# Side-chain replacements in an antibody Fv against a DsrE family protein

Target, a DsrE family protein from Archaeoglobaceae (residues unprefixed): MISIIIHSGEWDRIYHAFSIASTYSALDKKVKVFLTYWAIETIVRGKFDCGSEEKNEKIRKGMEEGKIKTLDEMIKLGKEFGNLEIIICSGSMEVLGIKEEELPDWVDRVGGLAEQLMEAEKVIFV

Starting Fv (heavy chain H:, light chain L:, each numbered sequentially): VH: QVQLVQSGAEVKKPGASVKVSCKASGYTSTDYFMHWVRQAPGQGLEWMGRIFVLLNYTKYAPRLQDRVTMTRDTSTSTVYMELSSLRSEDTAVYYCARLDLSKSPFSLYWGQGTTVTVSS VL: DVVMTQSPLSLPVTLGQPASISCKSSQSRRYGRNSFLINWFQQRPGQSPRRLIYEGSKRDSGVPDRFSGSGSGTDFTLKISRVEAEDVGVYYCMQTMNPVRTFGQGTRLEIK

Structure prediction before any mutation:
Amino acid sequence: MISIIIHSGEWDRIYHAFSIASTYSALDKKVKVFLTYWAIETIVRGKFDCGSEEKNEKIRKGMEEGKIKTLDEMIKLGKEFGNLEIIICSGSMEVLGIKEEELPDWVDRVGGLAEQLMEAEKVIFV
Amino acid sequence: QVQLVQSGAEVKKPGASVKVSCKASGYTSTDYFMHWVRQAPGQGLEWMGRIFVLLNYTKYAPRLQDRVTMTRDTSTSTVYMELSSLRSEDTAVYYCARLDLSKSPFSLYWGQGTTVTVSS
Amino acid sequence: DVVMTQSPLSLPVTLGQPASISCKSSQSRRYGRNSFLINWFQQRPGQSPRRLIYEGSKRDSGVPDRFSGSGSGTDFTLKISRVEAEDVGVYYCMQTMNPVRTFGQGTRLEIK
């Protein structure tokens, strides 16, 4: 199992982490994405912030022109053509005051870091 | 728009192999899955497998895994499906179906089908 | 393997009346908490299949709004609100979760 832990609140880093996850999943690797803190906040609030206005404009334009996949399409790819599970950190949700009802449909469950690491052969932190 | 053109009908004897081609027009992107689906006379659809063309990575239906091979030639935008050790029950129309990952939402295009007849 | 079971296998319908086709999976096809990975296809005689519905309920490009998909858990439905002559054909459900795909047996829709 490959664990991908996403901590960053920057939208382009979150996007790329899911690109890695979905590519590994399409290559028959078991992948678990674990969302923490600022990644959860960015996703739930729908905030498109790549850390600068220059980056925001470049990435937004690429998505609008269809040059890159949407985040939802990336995740569907990983789940449809492989083994991808997406888990949200329960502690992070408590700190942020975020409830399960606010989560995107593609989030599979709420869980803890220890469970994630017990099975991991590789860990990628973003 | 993507158009998929498959190779022509084939008649084969049991024990032979067949290689069906599926060529795309108008696109050079390799960011797609090519699926193969067959349909025996009077029967339903059967998924045979897929190739992820970008990474040259394949997955086959377990029942066909030992006999099917899917390959690509990105220079000609062509994908091939080869089925070996043919039996009479392999008589079918063989379709290629392209799931294009370069657009949102993902578009699905079908080839016209290739009739393969296996008779002694 | 995930078995997909369609009912009915033959569906005669009067023009302008609704039609409903059921599909049941042997295992859950849940994508997330509220959605599922089921596609619906239409095939006319001698033609390639056409995707109608993807992700359980989303209509593909150019598909009339009289077609709708729904479901939960292991039970899925394709509905045609008003059957037209052009709707004659065989309809297939297909599960798309994990790398192996499986089709239902097909439902032949005919006009009475």
């Amino acid at each position: 199992m490959i664990s991908i832990i996403i901590h960053s609140g920057e939208w382009d880093r979150i996007y790329h982490a899911f690109s890695i996850a979905s590519t590994y999943s399409a290559l028959d690797k078991k992948v678990k994405v674990f969302l923490t803190y600022w990644a959860i906040e960015t996703i739930v609030r729908g905030k498109f912030d790549c850390g600068s206005e220059e980056k925001n404009e470049k990435i937004r334009k690429g998505m609008e022109e269809g040059k890159i996949k949407t985040l939802d399409e990336m995740i569907k790819l990983g789940k449809e053509f492989g083994n991808l599970e997406i888990i949200i950190c329960s502690g992070s949700m408590e700190v942020l005051g975020i409830k399960e009802e606010e989560l995107p449909d593609w989030v599979d469950r709420v869980g803890g870091l220890a469970e994630q690491l017990m099975e991991a052969e590789k860990v990628i932190f973003v | 728009q993507v158009q998929l053109v498959q190779s022509g009908a084939e008649v084969k004897k049991p024990g032979a192999s067949v290689k069906v081609s599926c060529k795309a027009s108008g696109y050079t992107s390799t960011d797609y899955f090519m699926h193969w689906v067959r349909q025996a006379p009077g029967q339903g659809l059967e998924w045979m497998g897929r190739i992820f063309v970008l990474l040259n990575y394949t997955k086959y239906a377990p029942r066909l895994q030992d006999r099917v091979t899917m390959t690509r030639d990105t220079s000609t935008s062509t994908v091939y499906m080869e089925l070996s050790s043919l039996r009479s029950e392999d008589t079918a129309v063989y379709y290629c179906a392209r799931l294009d990952l370069s657009k949102s939402p993902f578009s699905l295009y079908w080839g016209q089908g290739t009739t393969v007849t296996v008779s002694s | 393997d995930v078995v997909m079971t369609q009912s009915p296998l033959s569906l005669p319908v009067t023009l302008g009346q609704p039609a409903s086709i059921s599909c049941k999976s042997s295992q859950s096809r849940r994508y997330g908490r509220n959605s599922f990975l089921i596609n619906w296809f239409q095939q006319r005689p001698g033609q390639s299949p056409r995707r109608l519905i993807y992700e359980g309920s989303k209509r593909d490009s150019g598909v009339p709004d009289r077609f709708s998909g729904s479901g939960s858990g292991t039970d899925f439905t394709l509905k045609i609100s008003r059957v037209e002559a052009e709707d004659v054909g065989v309809y297939y459900c297909m599960q798309t979760m994990n790398p192996v795909r499986t089709f239902g047996q097909g439902t032949r829709l005919e006009i009475k």

All structures and outcomes below were predicted by modelling, and none was tested experimentally.

## Trial 1

H:Phe33Trp/L:Gly32Met replaced a ring resting on Leu77 and Phe81 and a glycine grazing Lys79, Asp105, Trp106 and Asp108. The modelled interaction got weaker, and the starting design was retained. The variant could not be placed reliably; either larger side chain may have crowded the interface.

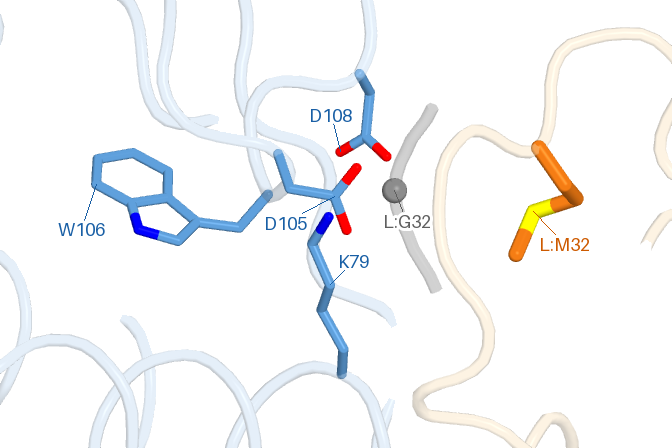
L:Gly32Met overlaid on the starting pose near Lys79, Asp105, Trp106 and Asp108, with the old residue gray, the new orange and the target blue. In every panel, a dashed line is a polar contact in that particular model; some don't hold up in repeat predictions, and the text doesn't count them.

## Trial 2

H:Arg50Met/H:Phe106Met removed an arginine that touched Phe81 and hydrogen-bonded to its backbone, and a ring lying against Lys69 and Glu73. The pair was expected to reduce affinity and was dropped. No dependable pose emerged, possibly because methionine supplies neither a hydrogen-bond donor nor a flat ring.

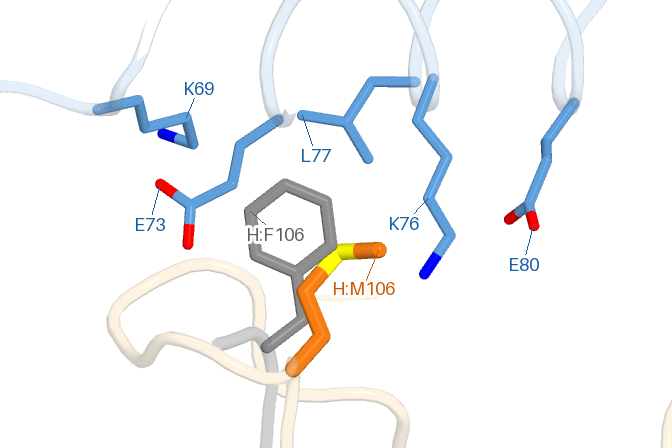
H:Phe106Met beside Lys69, Glu73, Lys76, Leu77 and Glu80.

## Trial 3

H:Phe52Tyr added a hydroxyl to a CDR-H2 ring with no consistent target contact. A predicted loss followed, leaving the starting design in place. The variant's pose was uncertain, so contacts offered no explanation.

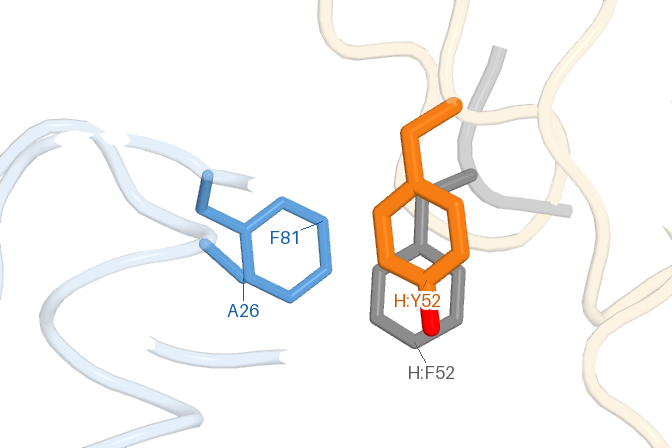
H:Phe52Tyr near Ala26 and Phe81.

## Trial 4

H:Tyr57Val shortened a CDR-H2 residue that lay against Leu27 and Asp28 and hydrogen-bonded to both. The modelled interaction got stronger, making this the best design so far. Valine only brushed Ala26, but the Fv shifted, bringing H:Phe52 onto Phe81 and moving H:Leu99 from Phe81 to Glu80. The benefit probably came from this repositioning.

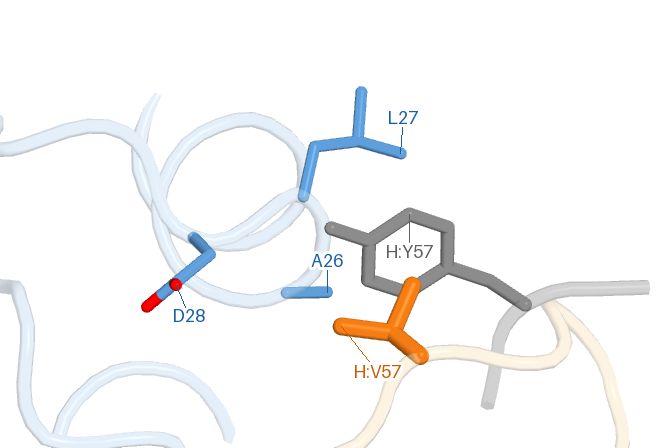
H:Tyr57Val with Ala26, Leu27 and Asp28.

## Trial 5

L:Glu55Ser removed a CDR-L2 side chain that leaned on Lys76 and formed a salt bridge with it. The predicted loss was large, and glutamate was kept. No reliable pose was found. Short, neutral serine presumably could not replace the charge pairing.

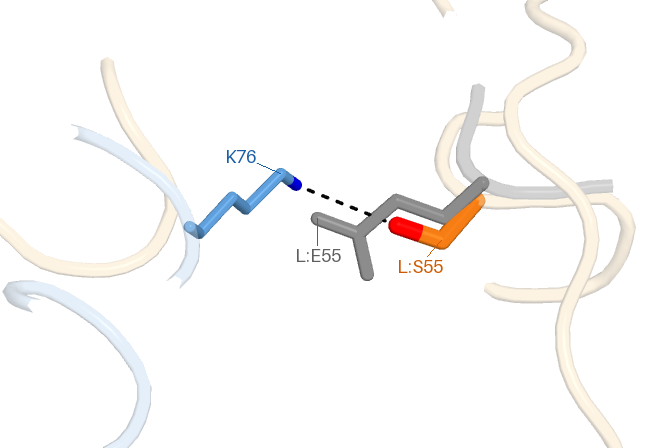
L:Glu55Ser next to Lys76.

## Trial 6

H:Arg50Met, now alone, replaced the arginine bonded to the Phe81 backbone. It was expected to hurt greatly and was discarded. The pose became uncertain, suggesting that arginine's charge or hydrogen bonding helped seat this design.

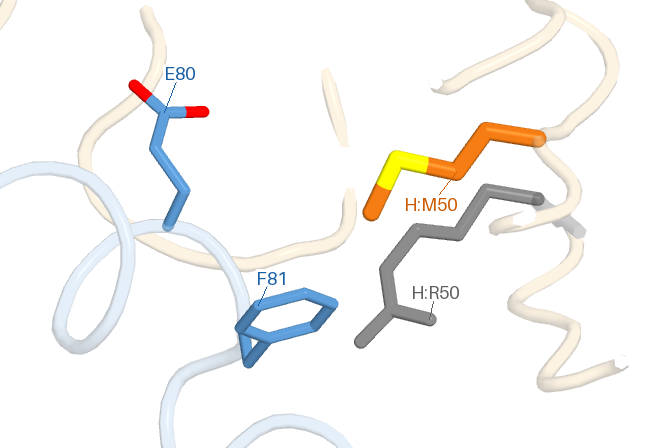
H:Arg50Met near Glu80 and Phe81.

## Trial 7

H:Phe52Tyr/H:Ser104Leu altered the ring now touching Phe81 and a CDR-H3 serine hydrogen-bonded to Glu73. A large predicted gain made this the best design so far. Tyrosine stayed on Phe81, while leucine lay across Asp72, Glu73 and Lys76, its backbone bonding to Glu73. The H:Leu101 backbone gained a bond to Lys69, and H:Arg50 lost its bond to Phe81. Covering the carbon portions of charged helix residues may have helped, although neither replacement was isolated here.

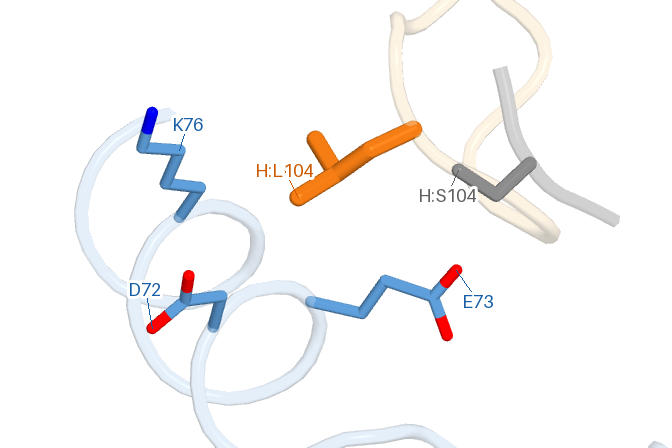
H:Ser104Leu beside Asp72, Glu73 and Lys76.

## Trial 8

L:Leu37Tyr changed a CDR-L1 leucine that by then had no lasting target contact. It was expected to enhance affinity and joined the best design so far. Tyrosine rested against Lys79 and Asp108 and hydrogen-bonded to both. Its reach and its hydroxyl, which can donate and accept bonds, probably suited this oppositely charged pair.

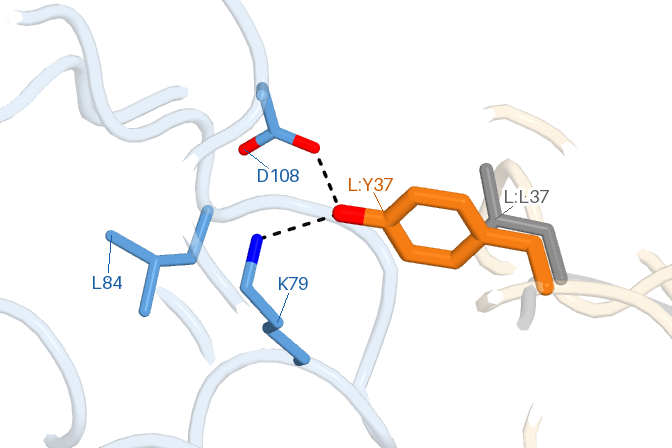
L:Leu37Tyr with Lys79, Leu84 and Asp108.

## Trial 9

L:Lys58Gly removed a CDR-L2 lysine that paired with Asp105 but sat near the positive Lys76. The modelled interaction weakened, so lysine stayed. Glycine made no regular contact, and H:Phe106 left Glu80. The salt bridge apparently outweighed any repulsion, though added loop flexibility could also have contributed.

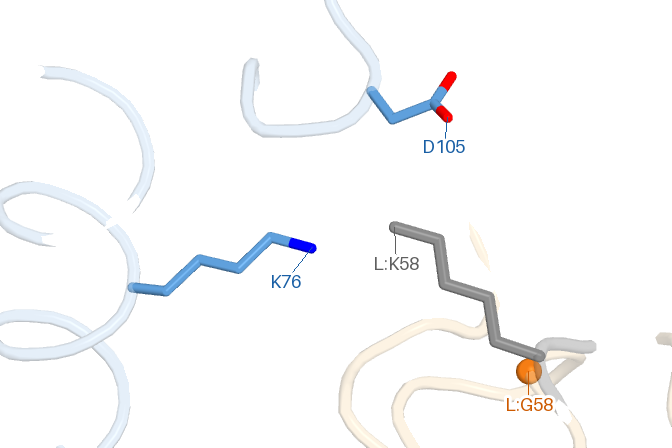
L:Lys58Gly near Lys76 and Asp105.

## Trial 10

H:Lys59His/H:Phe106Leu replaced the salt-bridge partner of Asp28 and a CDR-H3 ring spanning Lys76, Leu77 and Glu80. The pair was expected to reduce affinity sharply and was rejected. Histidine hydrogen-bonded to Asp28, leucine reached only Glu80, and the links from H:Asp31 and H:Leu101 to Lys69 disappeared. Reduced helix coverage was a plausible cause, but the two effects were not separated.

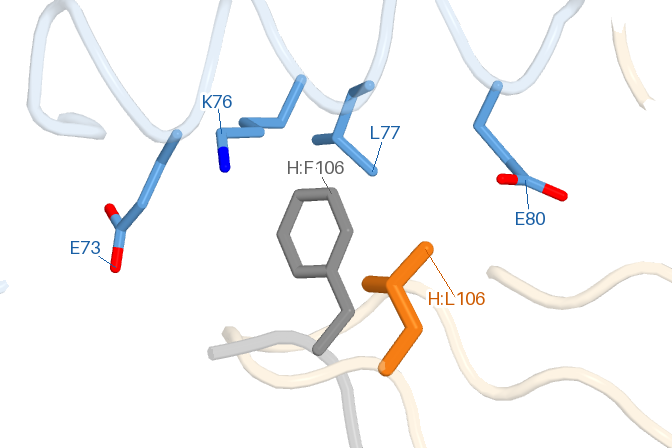
H:Phe106Leu beside Glu73, Lys76, Leu77 and Glu80.

## Trial 11

H:Val57Tyr restored tyrosine where valine skimmed Ala26. Predicted affinity hardly changed, and valine remained. The ring met Leu27 and Asp28 again, without its earlier hydrogen bonds. Valine's advantage thus seemed to depend on the surrounding design.

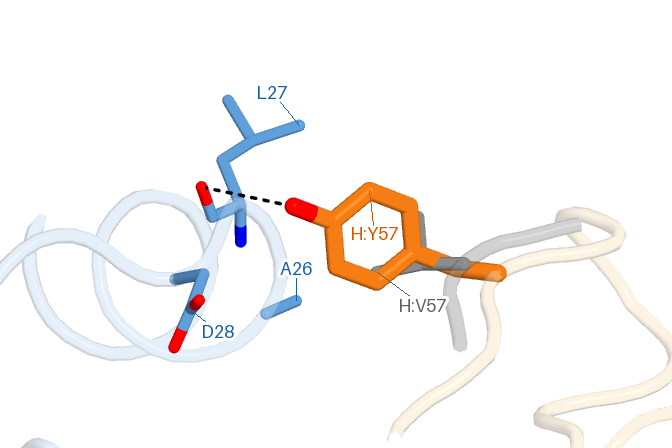
H:Val57Tyr with Ala26, Leu27 and Asp28.

## Trial 12

H:Tyr52Phe/L:Arg30Gly changed the ring on Phe81 and a CDR-L1 arginine paired with Glu115 close to Arg109. The modelled interaction held steady, and neither replacement was adopted. Phenylalanine still met Phe81, while glycine grazed Asp108 and Arg109. The hydroxyl appeared dispensable, and relief of repulsion may have offset the lost salt bridge.

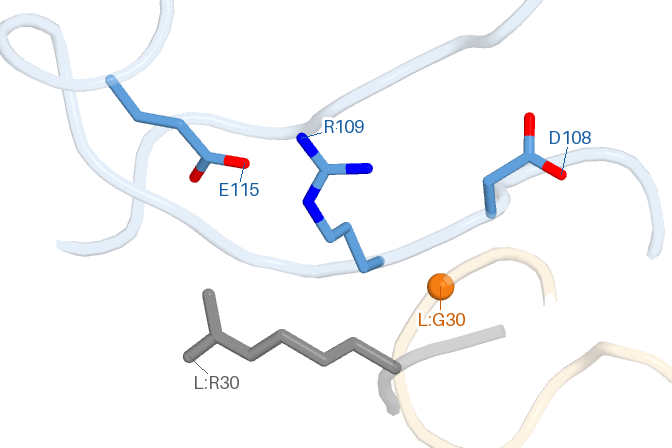
L:Arg30Gly near Asp108, Arg109 and Glu115.

## Trial 13

H:Asp31Val/H:Lys103Gly replaced a CDR-H1 aspartate paired with Lys69 and a CDR-H3 lysine scarcely reaching Glu73. The combination was expected to hurt and was set aside. Valine found no stable partner. Glycine's backbone bonded to Glu73, but H:Leu101 and H:Leu104 lost their backbone bonds to the target. The missing salt bridge, a loosened loop or both could have been responsible.

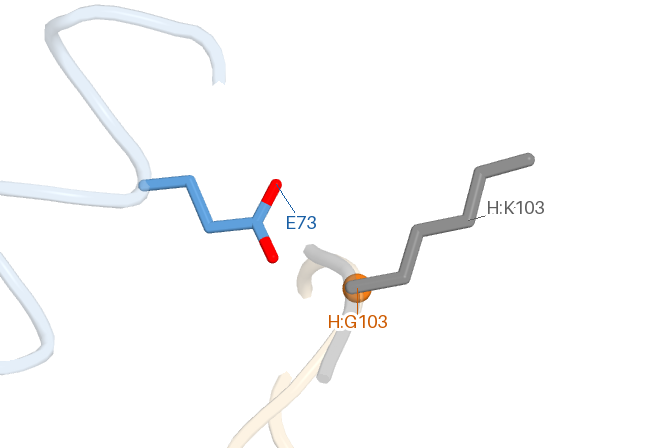
H:Lys103Gly next to Glu73.

## Trial 14

H:Phe33Leu removed a CDR-H1 ring contacting Glu80 and Phe81. No clear gain or loss was predicted, and phenylalanine stayed. Leucine touched only Phe81, but new packing elsewhere, including H:Arg50 on Phe81 and H:Tyr52 on Ala26, may have compensated.

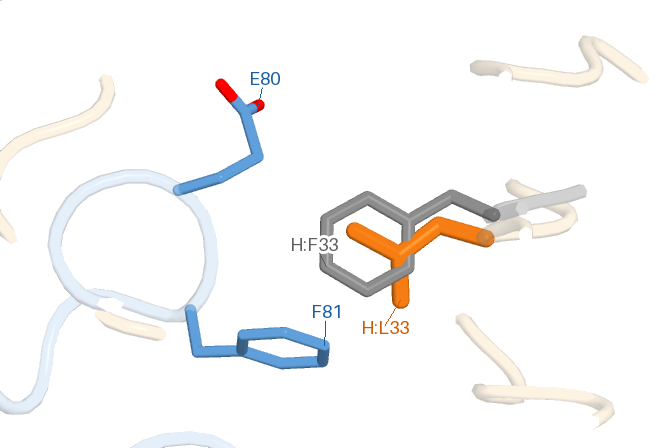
H:Phe33Leu with Glu80 and Phe81.

## Trial 15

L:Asn98Thr exchanged a CDR-L3 residue in marginal contact with Gly82. Expected affinity was similar, so asparagine was retained. Threonine was equally peripheral. L:Phe36 lost packing, perhaps balanced by L:Tyr31 meeting Lys79 and a backbone bond between L:Gly32 and Val107.

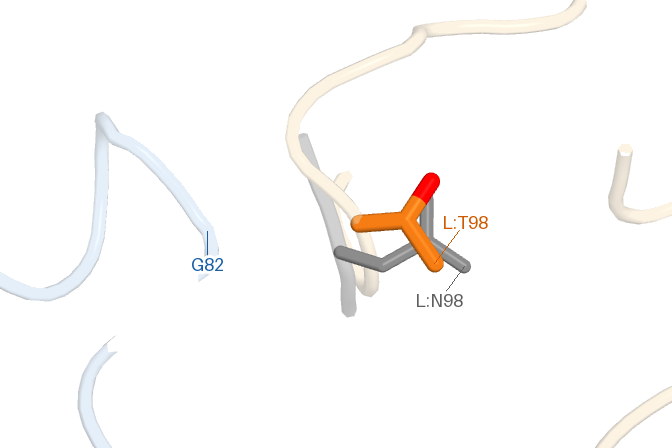
L:Asn98Thr near Gly82.

## Trial 16

H:Lys59Met neutralized the CDR-H2 lysine paired with Asp28. The modelled interaction was about as strong, and the replacement was not carried forward. Methionine hardly reached Asp28, suggesting that this salt bridge contributed little overall.

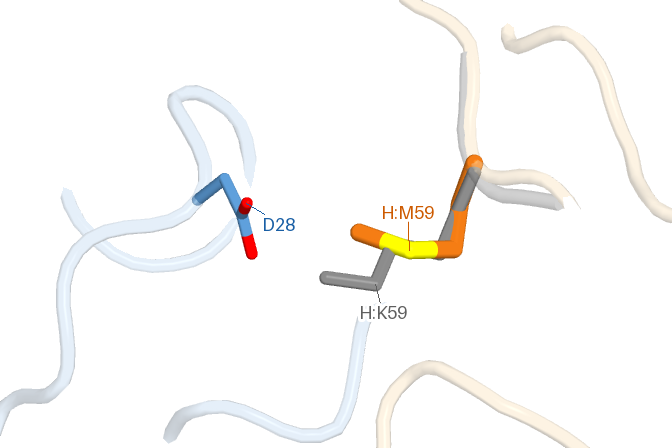
H:Lys59Met beside Asp28.

## Trial 17

H:Leu104Lys/L:Gly32Lys replaced the leucine covering Asp72, Glu73 and Lys76 and a glycine sharing a backbone hydrogen bond with Asp108. The pair was predicted to be roughly neutral and was not kept. Both lysines made only glancing contacts, while H:Phe33 and H:Tyr52 gained packing against Leu77. This repacking may have compensated, so leucine did not appear indispensable.

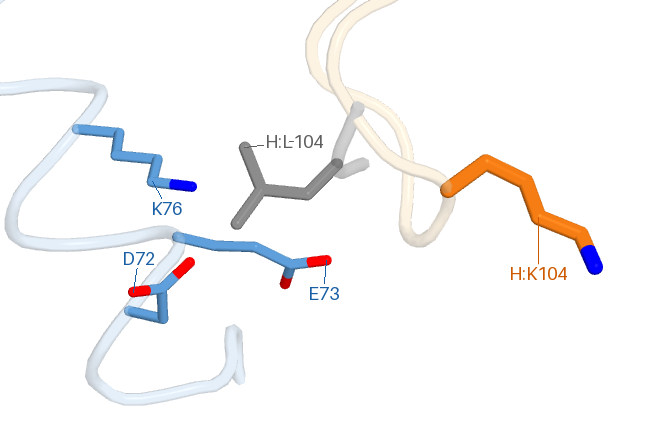
H:Leu104Lys with Asp72, Glu73 and Lys76.

## Overall best design

The trial 8 design, carrying H:Phe52Tyr/H:Tyr57Val/H:Ser104Leu/L:Leu37Tyr, was the best overall, with a confidently modelled interface and a large predicted gain over the start.

Its sequence: VH: QVQLVQSGAEVKKPGASVKVSCKASGYTSTDYFMHWVRQAPGQGLEWMGRIYVLLNVTKYAPRLQDRVTMTRDTSTSTVYMELSSLRSEDTAVYYCARLDLSKLPFSLYWGQGTTVTVSS VL: DVVMTQSPLSLPVTLGQPASISCKSSQSRRYGRNSFYINWFQQRPGQSPRRLIYEGSKRDSGVPDRFSGSGSGTDFTLKISRVEAEDVGVYYCMQTMNPVRTFGQGTRLEIK

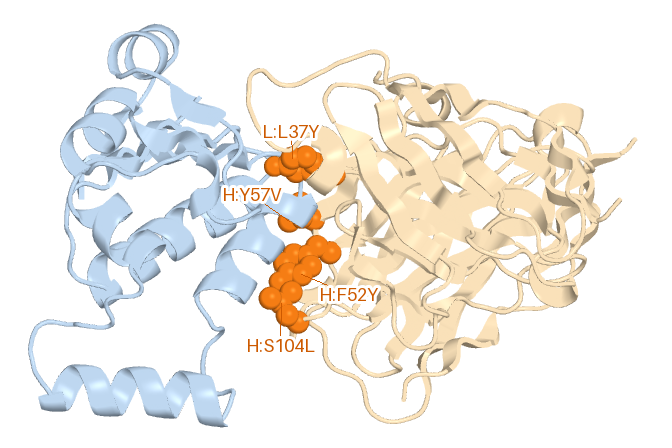
The final complex, with the target pale blue, the Fv pale orange and side chains differing from the start as orange spheres.

## What the predictions favored

The predictions favored broad hydrophobic side chains along the target helix from Asp72 to Phe81, supplied by H:Leu99, H:Leu101, H:Leu104 and H:Phe106, with H:Phe33 and H:Tyr52 at Phe81. Leucine was tolerated at H:33, as were phenylalanine at H:52 and lysine at H:104 within paired replacements.

Around this patch, they favored complementary polar groups: an acid at L:55 for Lys76, a base at L:58 for Asp105, and tyrosine at L:37 for Lys79 and Asp108. L:Arg101 paired with Glu80 but was never varied, while the charge at H:59 appeared optional.

The clearest replacements to avoid were serine at L:55 and methionine at H:50, followed by glycine at L:58. Removing the H:Phe106 ring or the H:Asp31 charge also accompanied predicted losses, as did tryptophan at H:33, although each was tried only alongside another replacement.